# Shaping a minibinder for an Rrf2 family regulator

Target, an Rrf2 family transcriptional regulator from Alphaproteobacteria: MPLLSRKGILAIAAVIDVALNSESRPVSAKALASRQGLPPRHLEPVLQALVHDGILRGVRGPHGGYALGRDKADITANEILRAAGTVEDASDNPLPGSFLVAGVVLPALEQAEQAFASALGTIHLHELVKRAQTAAAP

Starting binder, 69 residues: SSELREYLEQLRAALEFLAPFFTPEQRRRARRIGRRIERILRRGGDEFSPEAIEVFQQFAALFNSFANQ

The predicted pose of the binder on its target:
Amino acid sequence: MPLLSRKGILAIAAVIDVALNSESRPVSAKALASRQGLPPRHLEPVLQALVHDGILRGVRGPHGGYALGRDKADITANEILRAAGTVEDASDNPLPGSFLVAGVVLPALEQAEQAFASALGTIHLHELVKRAQTAAAP
Amino acid sequence: SSELREYLEQLRAALEFLAPFFTPEQRRRARRIGRRIERILRRGGDEFSPEAIEVFQQFAALFNSFANQ
């Protein structure tokens, strides 16, 4: 049930970074974490989920790291967010068990989440990469 | 509750994330939804009120219209 959580934001940023920086060689977790201003241990579970879902692939060896697992035209923002959602987050706040929560609030949240997922399903990684390149250029 | 605040902040982040892809009309709708979120958050944003539910419904309508264009 992903809305744009912190893990979702990190996953999207990581995939964009790999797409931008892996043309000549794979991106190491250390280099990626350094560019994001994070310790590598914060990104490793997200990167492993992205590899598991085929969005990234691991490359072995002394010049190893991460590359895109599919063409950036074939990866959607929704897939990236769903992969991040498989990372365990036991800190999710439980919703109250009231009859209003189950009958009124949860259906409205589900509709919002479904609409968001549908919208992200129409946005491909190459579009996100293009916008990141434009934002970085004067 | 803190759960509502988190959901409202995630909706706001989603509006900002999609904003570059919206048409001018969709951006106007997004700004209106964003102002409602801000008002709820200023009041504490800790109960699932009818206004909060309307915000979720307006968000869904906007994002569905984007998905279907």
């Amino acid at each position: 049930m992903p809305l744009l959580s912190r893990k979702g934001i990190l996953a999207i940023a990581a995939v964009i970074d790999v797409a931008l920086n892996s043309e000549s060689r794979p991106v190491s977790a250390k280099a990626l974490a350094s560019r994001q201003g994070l310790p590598p241990r914060h990104l490793e579970p997200v990167l492993q989920a992205l590899v598991h879902d085929g969005i990234l692939r691991g490359v072995r060896g002394p010049h190893g790291g991460y590359a895109l697992g599919r063409d950036k035209a074939d990866i959607t923002a929704n897939e990236i967010l769903r992969a991040a959602g498989t990372v365990e987050d036991a800190s999710d706040n439980p919703l109250p068990g009231s009859f209003l929560v189950a009958g009124v609030v949860l259906p409205a949240l589900e509709q919002a989440e479904q609409a968001f997922a549908s919208a992200l399903g129409t946005i491909h990684l190459h579009e996100l990469v293009k916008r990141a390149q434009t934002a970085a250029a004067p | 509750s803190s759960e509502l605040r988190e959901y409202l902040e995630q909706l706001r982040a989603a509006l900002e994330f999609l904003a570059p892809f919206f048409t001018p009309e969709q951006r106007r709708r997004a700004r209106r939804i964003g102002r409602r979120i801000e008002r709820i958050l200023r009041r504490g944003g800790d109960e699932f009120s009818p206004e909060a539910i309307e915000v979720f419904q307006q968000f869904a309508a906007l994002f569905n219209s984007f998905a279907n264009q």

The site is largely nonpolar. Binder helix 1 reaches target L3, L4, L120, I123 and L128, while binder helix 3 lies along the target helix bearing A108, A112, F116 and A119.

Nothing here is measured: structures and effects on binding are all computed predictions. Each round alters the reference, the best binder so far, and only improvements carry forward.

## Round 1: F21->V

F21, in helix 1, rests against target I123, L128 and R131. Is predicted binding preserved, improved or reduced with valine?

Result: Greatly reduced. No reliable bound arrangement emerges. Valine is probably too short to cover this patch.

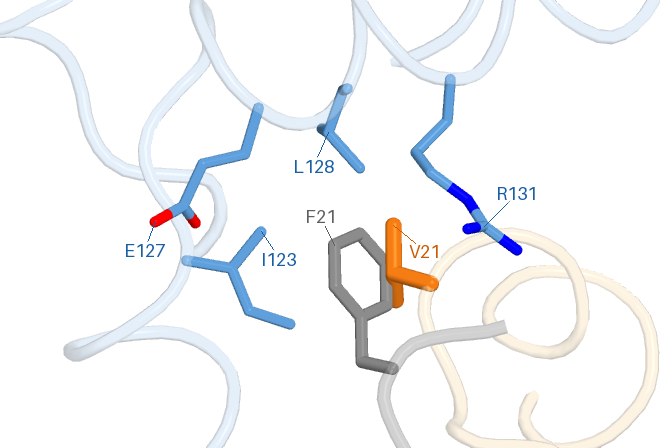
F21->V near target I123, L128 and R131, with the old side chain gray, the new orange and target residues blue. These views use one predicted model apiece and draw its polar contacts as dashes; a bond that most other predictions lack is treated as absent in the text.

## Round 2: F21->Y

Tyrosine adds a hydroxyl to the ring facing target I123, L128 and R131. Can it be regarded as beneficial for modelled binding?

Result: No, it is inconsequential. Y21 keeps target I123 and R131 but loses L128. An aromatic ring apparently suffices.

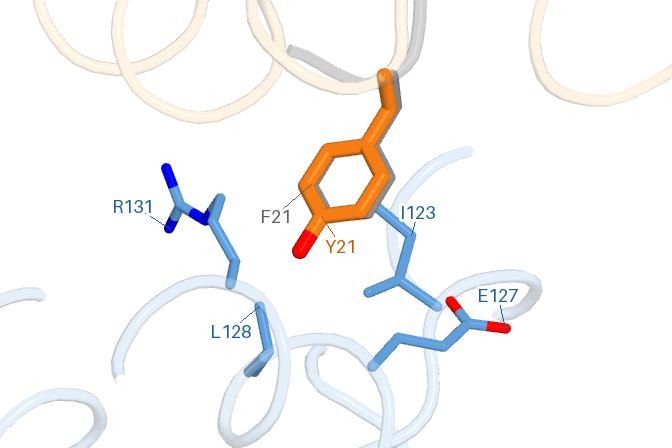
F21->Y near target I123, L128 and R131.

## Round 3: A60->N/F63->I

In helix 3, A60 touches target Q111, and F63 covers target A115, F116 and A119. True or false: this variant is predicted to bind less tightly than the reference.

Result: True, much less tightly. N60 hydrogen-bonds to the target A112 backbone, but I63 reaches only target A115. Burying a polar amide or weakening the helix could be responsible.

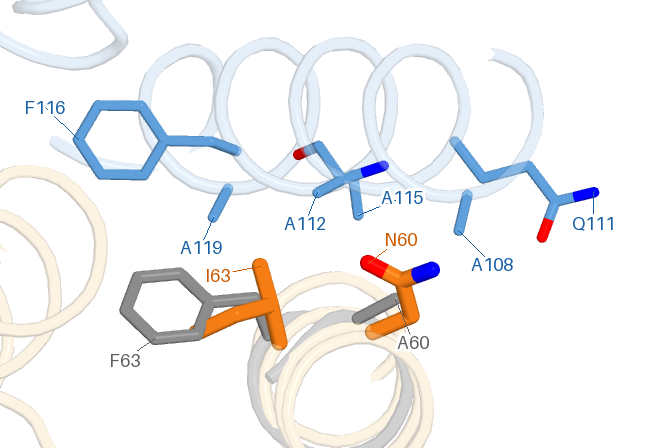
A60->N/F63->I near target Q111, A112, A115 and F116.

## Round 4: F63->M

Suppose methionine replaces the ring against target A115, F116 and A119. Would the model predict a poorer binder?

Result: No, a better one, which becomes the reference. M63 keeps those partners, while binder L18 shifts from target I123 to F116. A flexible chain may let the helices settle together more comfortably.

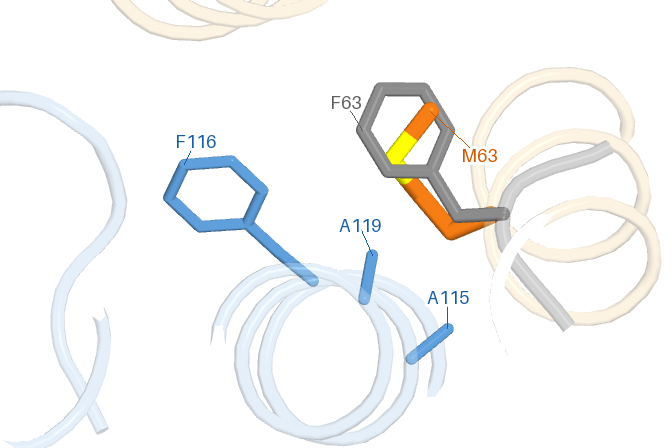
F63->M near target A115, F116 and A119.

## Round 5: A14->M/P20->W/F21->R

In helix 1, A14 touches target F116, P20 meets target R131, and F21 covers target I123, L128 and R131. Does this variant retain, exceed or fall short of the reference's predicted binding?

Result: It falls short. M14 and W20 gain contacts, and R21 hydrogen-bonds to target T122 and forms a salt bridge with E127. These gains may not repay the lost aromatic packing and backbone hydrogen bond to target R131.

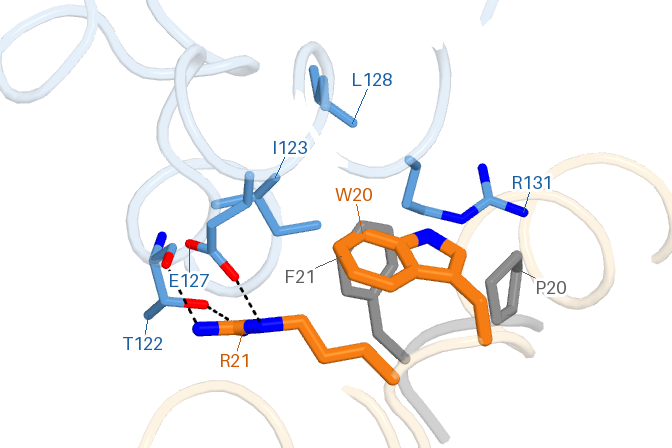
P20->W/F21->R near target T122, I123, E127 and R131.

## Round 6: Y7->K/A14->G

In helix 1, Y7 contacts target L109, and A14 contacts target F116. Is this pair a gain or a loss for predicted binding?

Result: Seemingly a gain, and both carry forward. K7 keeps target L109 and adds a salt bridge to E113, while G14 only grazes target L4 and F116. Neither substitution can be credited alone.

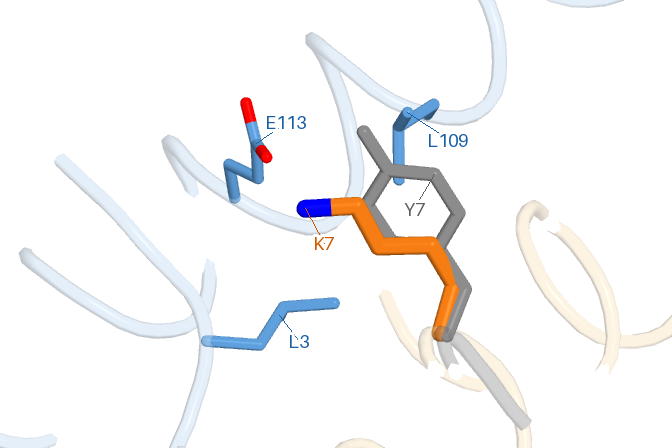
Y7->K near target L3, L109 and E113.

## Round 7: L18->I/F66->R/A67->E

L18, in helix 1, now touches target F116 and I123. In helix 3, F66 meets target A119 and I123, and A67 meets target S118. Is computed binding preserved, improved or reduced?

Result: Reduced. I18 loses target F116, R66 trades target I123 for a hydrogen bond to T122, and E67 scarcely reaches target S118. Thinner nonpolar packing is a plausible cause.

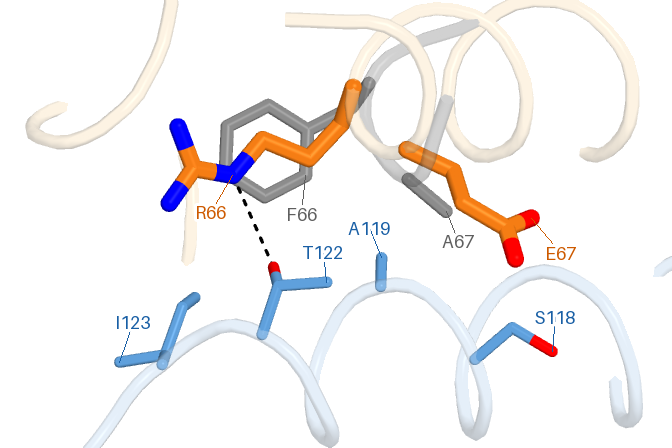
F66->R/A67->E near target S118, A119, T122 and I123.

## Round 8: L18->R/F56->L/M63->H

L18 and M63 both contact target F116, while F56, in helix 3, covers target A108 and L109. Can these substitutions be expected to benefit binding?

Result: No, they are predicted to be very detrimental. The binder cannot be placed reliably, perhaps because polar groups now face a hydrophobic surface.

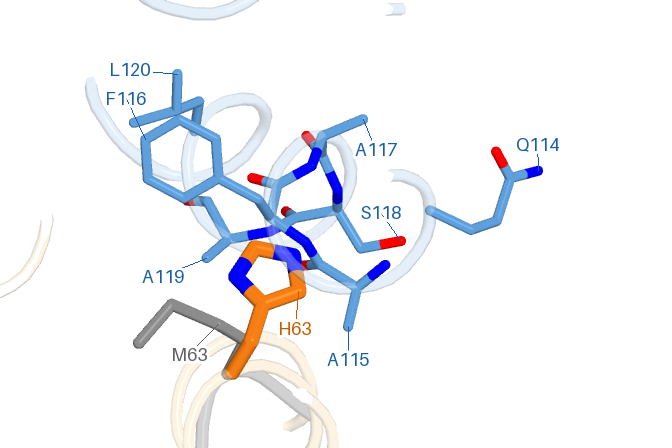
M63->H, laid onto the earlier design's pose, near target A115, F116 and A119.

## Round 9: Q10->E/M63->A

Q10, in helix 1, lies against target L3, L4 and S5, and M63 against target A115, F116 and A119. True or false: predicted binding weakens.

Result: False; it is roughly equal. E10 keeps its partners, while A63 retains only target A115. The added charge seems tolerated.

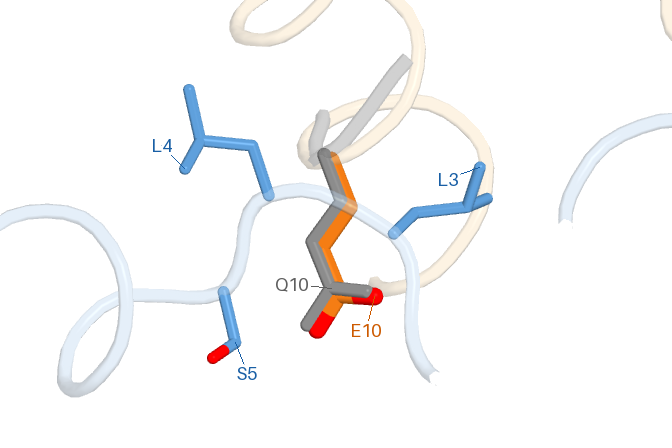
Q10->E near target L3, L4 and S5.

## Round 10: M63->A

Suppose only M63 is shortened, opposite target A115, F116 and A119. Would the modelled binder be poorer?

Result: No, about as good. A63 loses target F116 and A119, but binder L18 gains target A119 and binder F17 gains target A77, which may compensate.

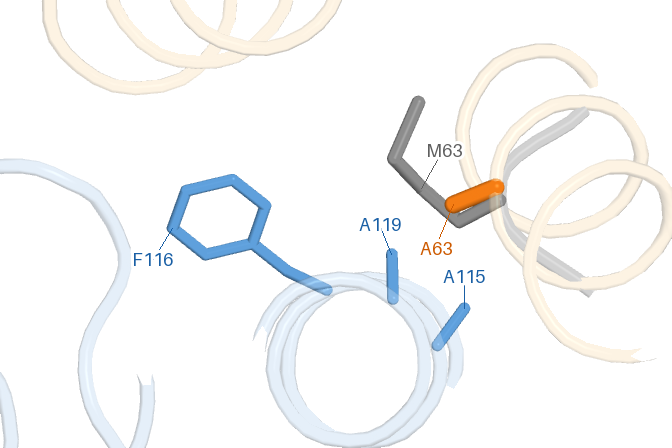
M63->A near target A115, F116 and A119.

## Round 11: A13->G/Q57->I

A13, in helix 1, touches target L4, while Q57, in helix 3, skims target A108. Determine whether this variant retains, exceeds or falls short of the reference's predicted binding.

Result: It falls short. G13 hardly reaches target L4, and I57 finds no lasting partner. Glycine may cost both packing and helix stability, though its effect is not isolated.

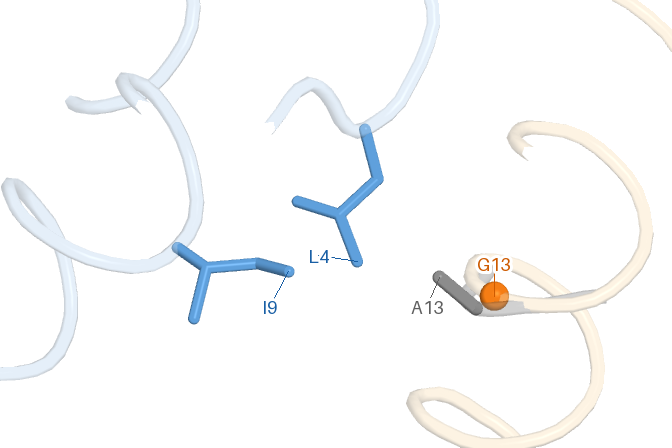
A13->G near target L4 and I9.

## Round 12: L11->M/F17->Y

In helix 1, L11 touches target L3, and F17 nestles among target L4, I12, L120 and L128. Would you expect a gain or a loss for binding?

Result: Seemingly a loss, by prediction. M11 keeps target L3, but Y17 loses target L120 and L128. This oily pocket probably disfavors a hydroxyl, although M11 may contribute.

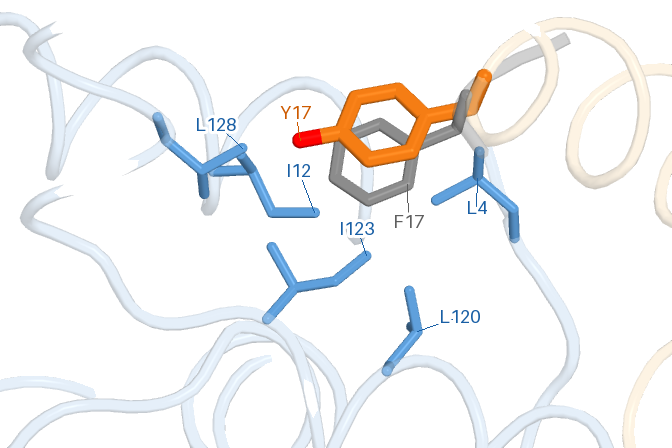
F17->Y near target L4, I12, L120 and L128.

## Round 13: P20->A/A60->V

P20 contacts target R131, including through a backbone hydrogen bond, and A60 brushes target Q111, A112 and A115. Is predicted binding preserved, improved or reduced?

Result: Reduced. A20 keeps its interactions and V60 meets its neighbors more fully, while binder L11 loses target L3. The contacts offer no clear explanation.

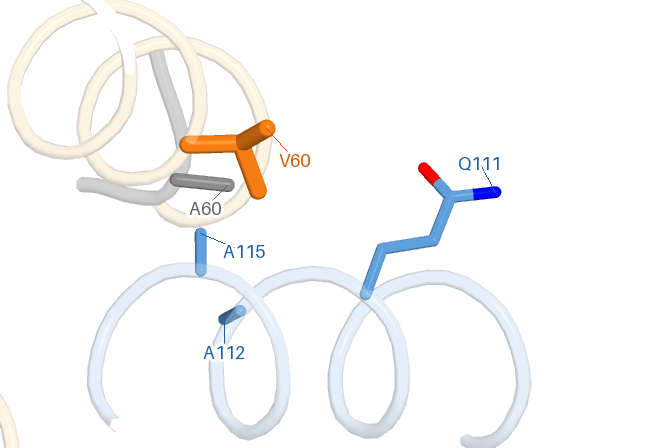
A60->V near target Q111, A112 and A115.

## Round 14: E47->R

E47 sits in a binder loop without a persistent target partner. Can reversing its charge be regarded as beneficial for predicted binding?

Result: No, it is inconsequential. R47 also lacks a partner, which likely explains the indifference.

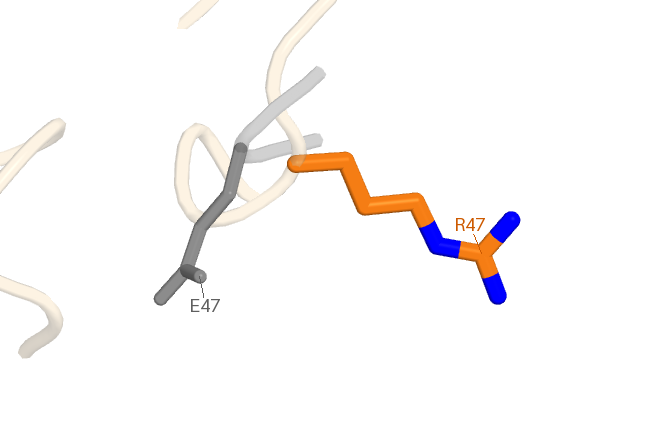
E47->R, with no target residue close enough to draw.

## Round 15: Q10->Y/G14->F

Q10 lies along target L3, L4 and S5, and G14 grazes target L4 and F116. True or false: this variant is modelled to bind less tightly.

Result: True, far less tightly. No dependable complex emerges, possibly because the rings crowd the target's N-terminal loop.

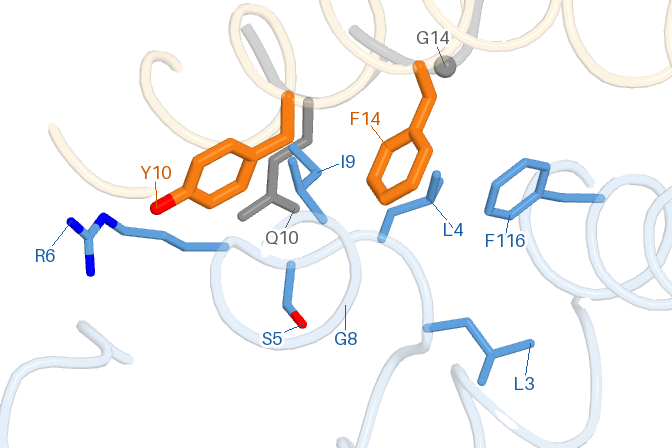
Q10->Y/G14->F near target L3, L4, S5 and F116.

## Round 16: M63->Q

Suppose glutamine replaces methionine against target A115, F116 and A119. Would the predicted binder be poorer?

Result: Yes, poorer. Q63 loses target A119. Since the smaller alanine is tolerated, polarity is a likelier cause than lost reach.

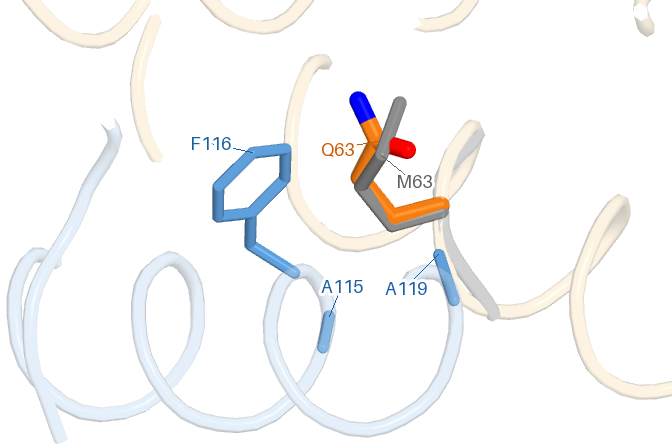
M63->Q near target A115, F116 and A119.

## Round 17: K7->V

K7 touches target L109 and pairs with target E113. Does valine retain, exceed or fall short of the reference's computed binding?

Result: It retains it. V7 keeps target L109 without the salt bridge, suggesting that the bridge is dispensable.

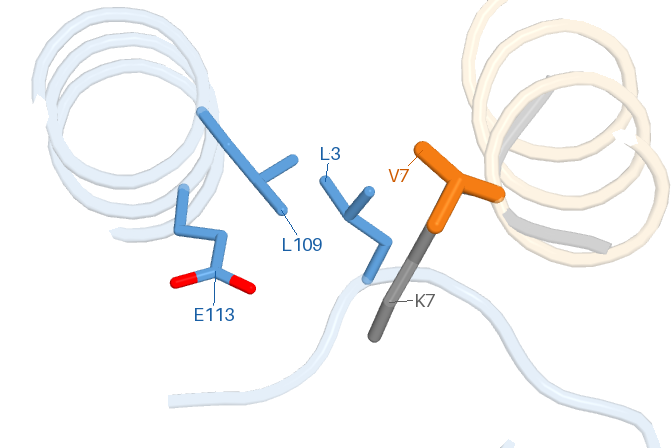
K7->V near target L3, L109 and E113.

## Round 18: F48->L

In the reference, loop residue F48 leans on target V101. Is leucine a predicted gain or loss for binding?

Result: Seemingly neither; a wash. L48 reaches target L100, V101 and V105, so either hydrophobic side chain appears adequate.

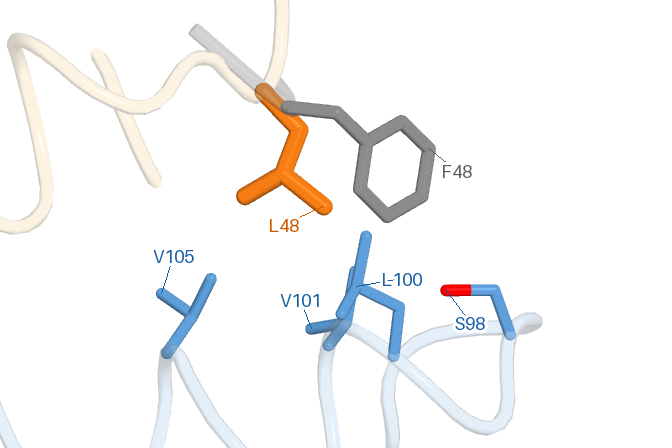
F48->L near target L100, V101 and V105.

## Round 19: E3->A/L11->I/F21->W

In helix 1, E3 touches target L95, L11 touches target L3, and F21 covers target I123, L128 and R131. Is predicted binding preserved, improved or reduced?

Result: Improved, and the substitutions carry forward. Each keeps its partners, while binder F48 gains target P96 and binder A60 gains target A112. The salt bridge to target E113 and backbone hydrogen bond to target R131 disappear, and binder E6 approaches the like-charged target D92. Tryptophan's broader face may help, but no substitution is isolated.

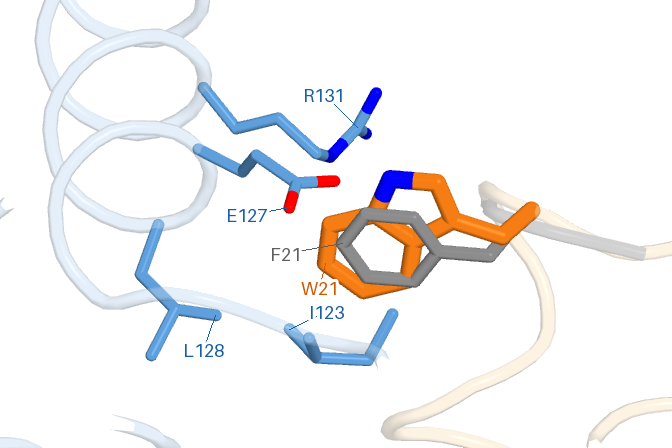
F21->W near target I123, L128 and R131.

## E3->A/Y7->K/L11->I/A14->G/F21->W/F63->M

The best design, predicted to bind far better than the start, with a confidently modelled interface: SSALREKLEQIRAGLEFLAPWFTPEQRRRARRIGRRIERILRRGGDEFSPEAIEVFQQFAALMNSFANQ

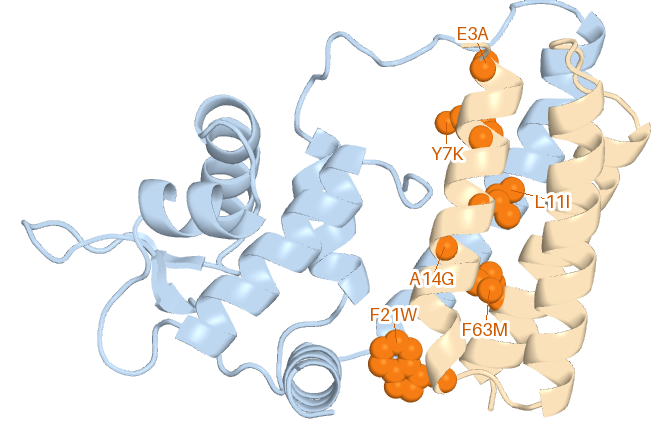
The final complex, target pale blue and binder pale orange, with side chains that differ from the start as orange spheres.

## What this target wants

The predictions favor fitted nonpolar packing over added polar bonds. In binder helix 1, they favor phenylalanine at 17 beside target L120 and L128, leucine at 18, and an aromatic ring at 21 over target I123 and R131. In helix 3, the best design keeps F56, F59 and F66 along the target's alanine-rich face, and position 63 suits methionine or alanine. Binder positions 7, 47 and 48 tolerate the alternatives tried alone.

The predictions disfavor valine at 21 and glutamine at 63. Less certainly, because the substitutions come in combination, they discourage bulk at 14 or 60, glycine at 13, a hydroxyl at 17, and charge at 18 or 66.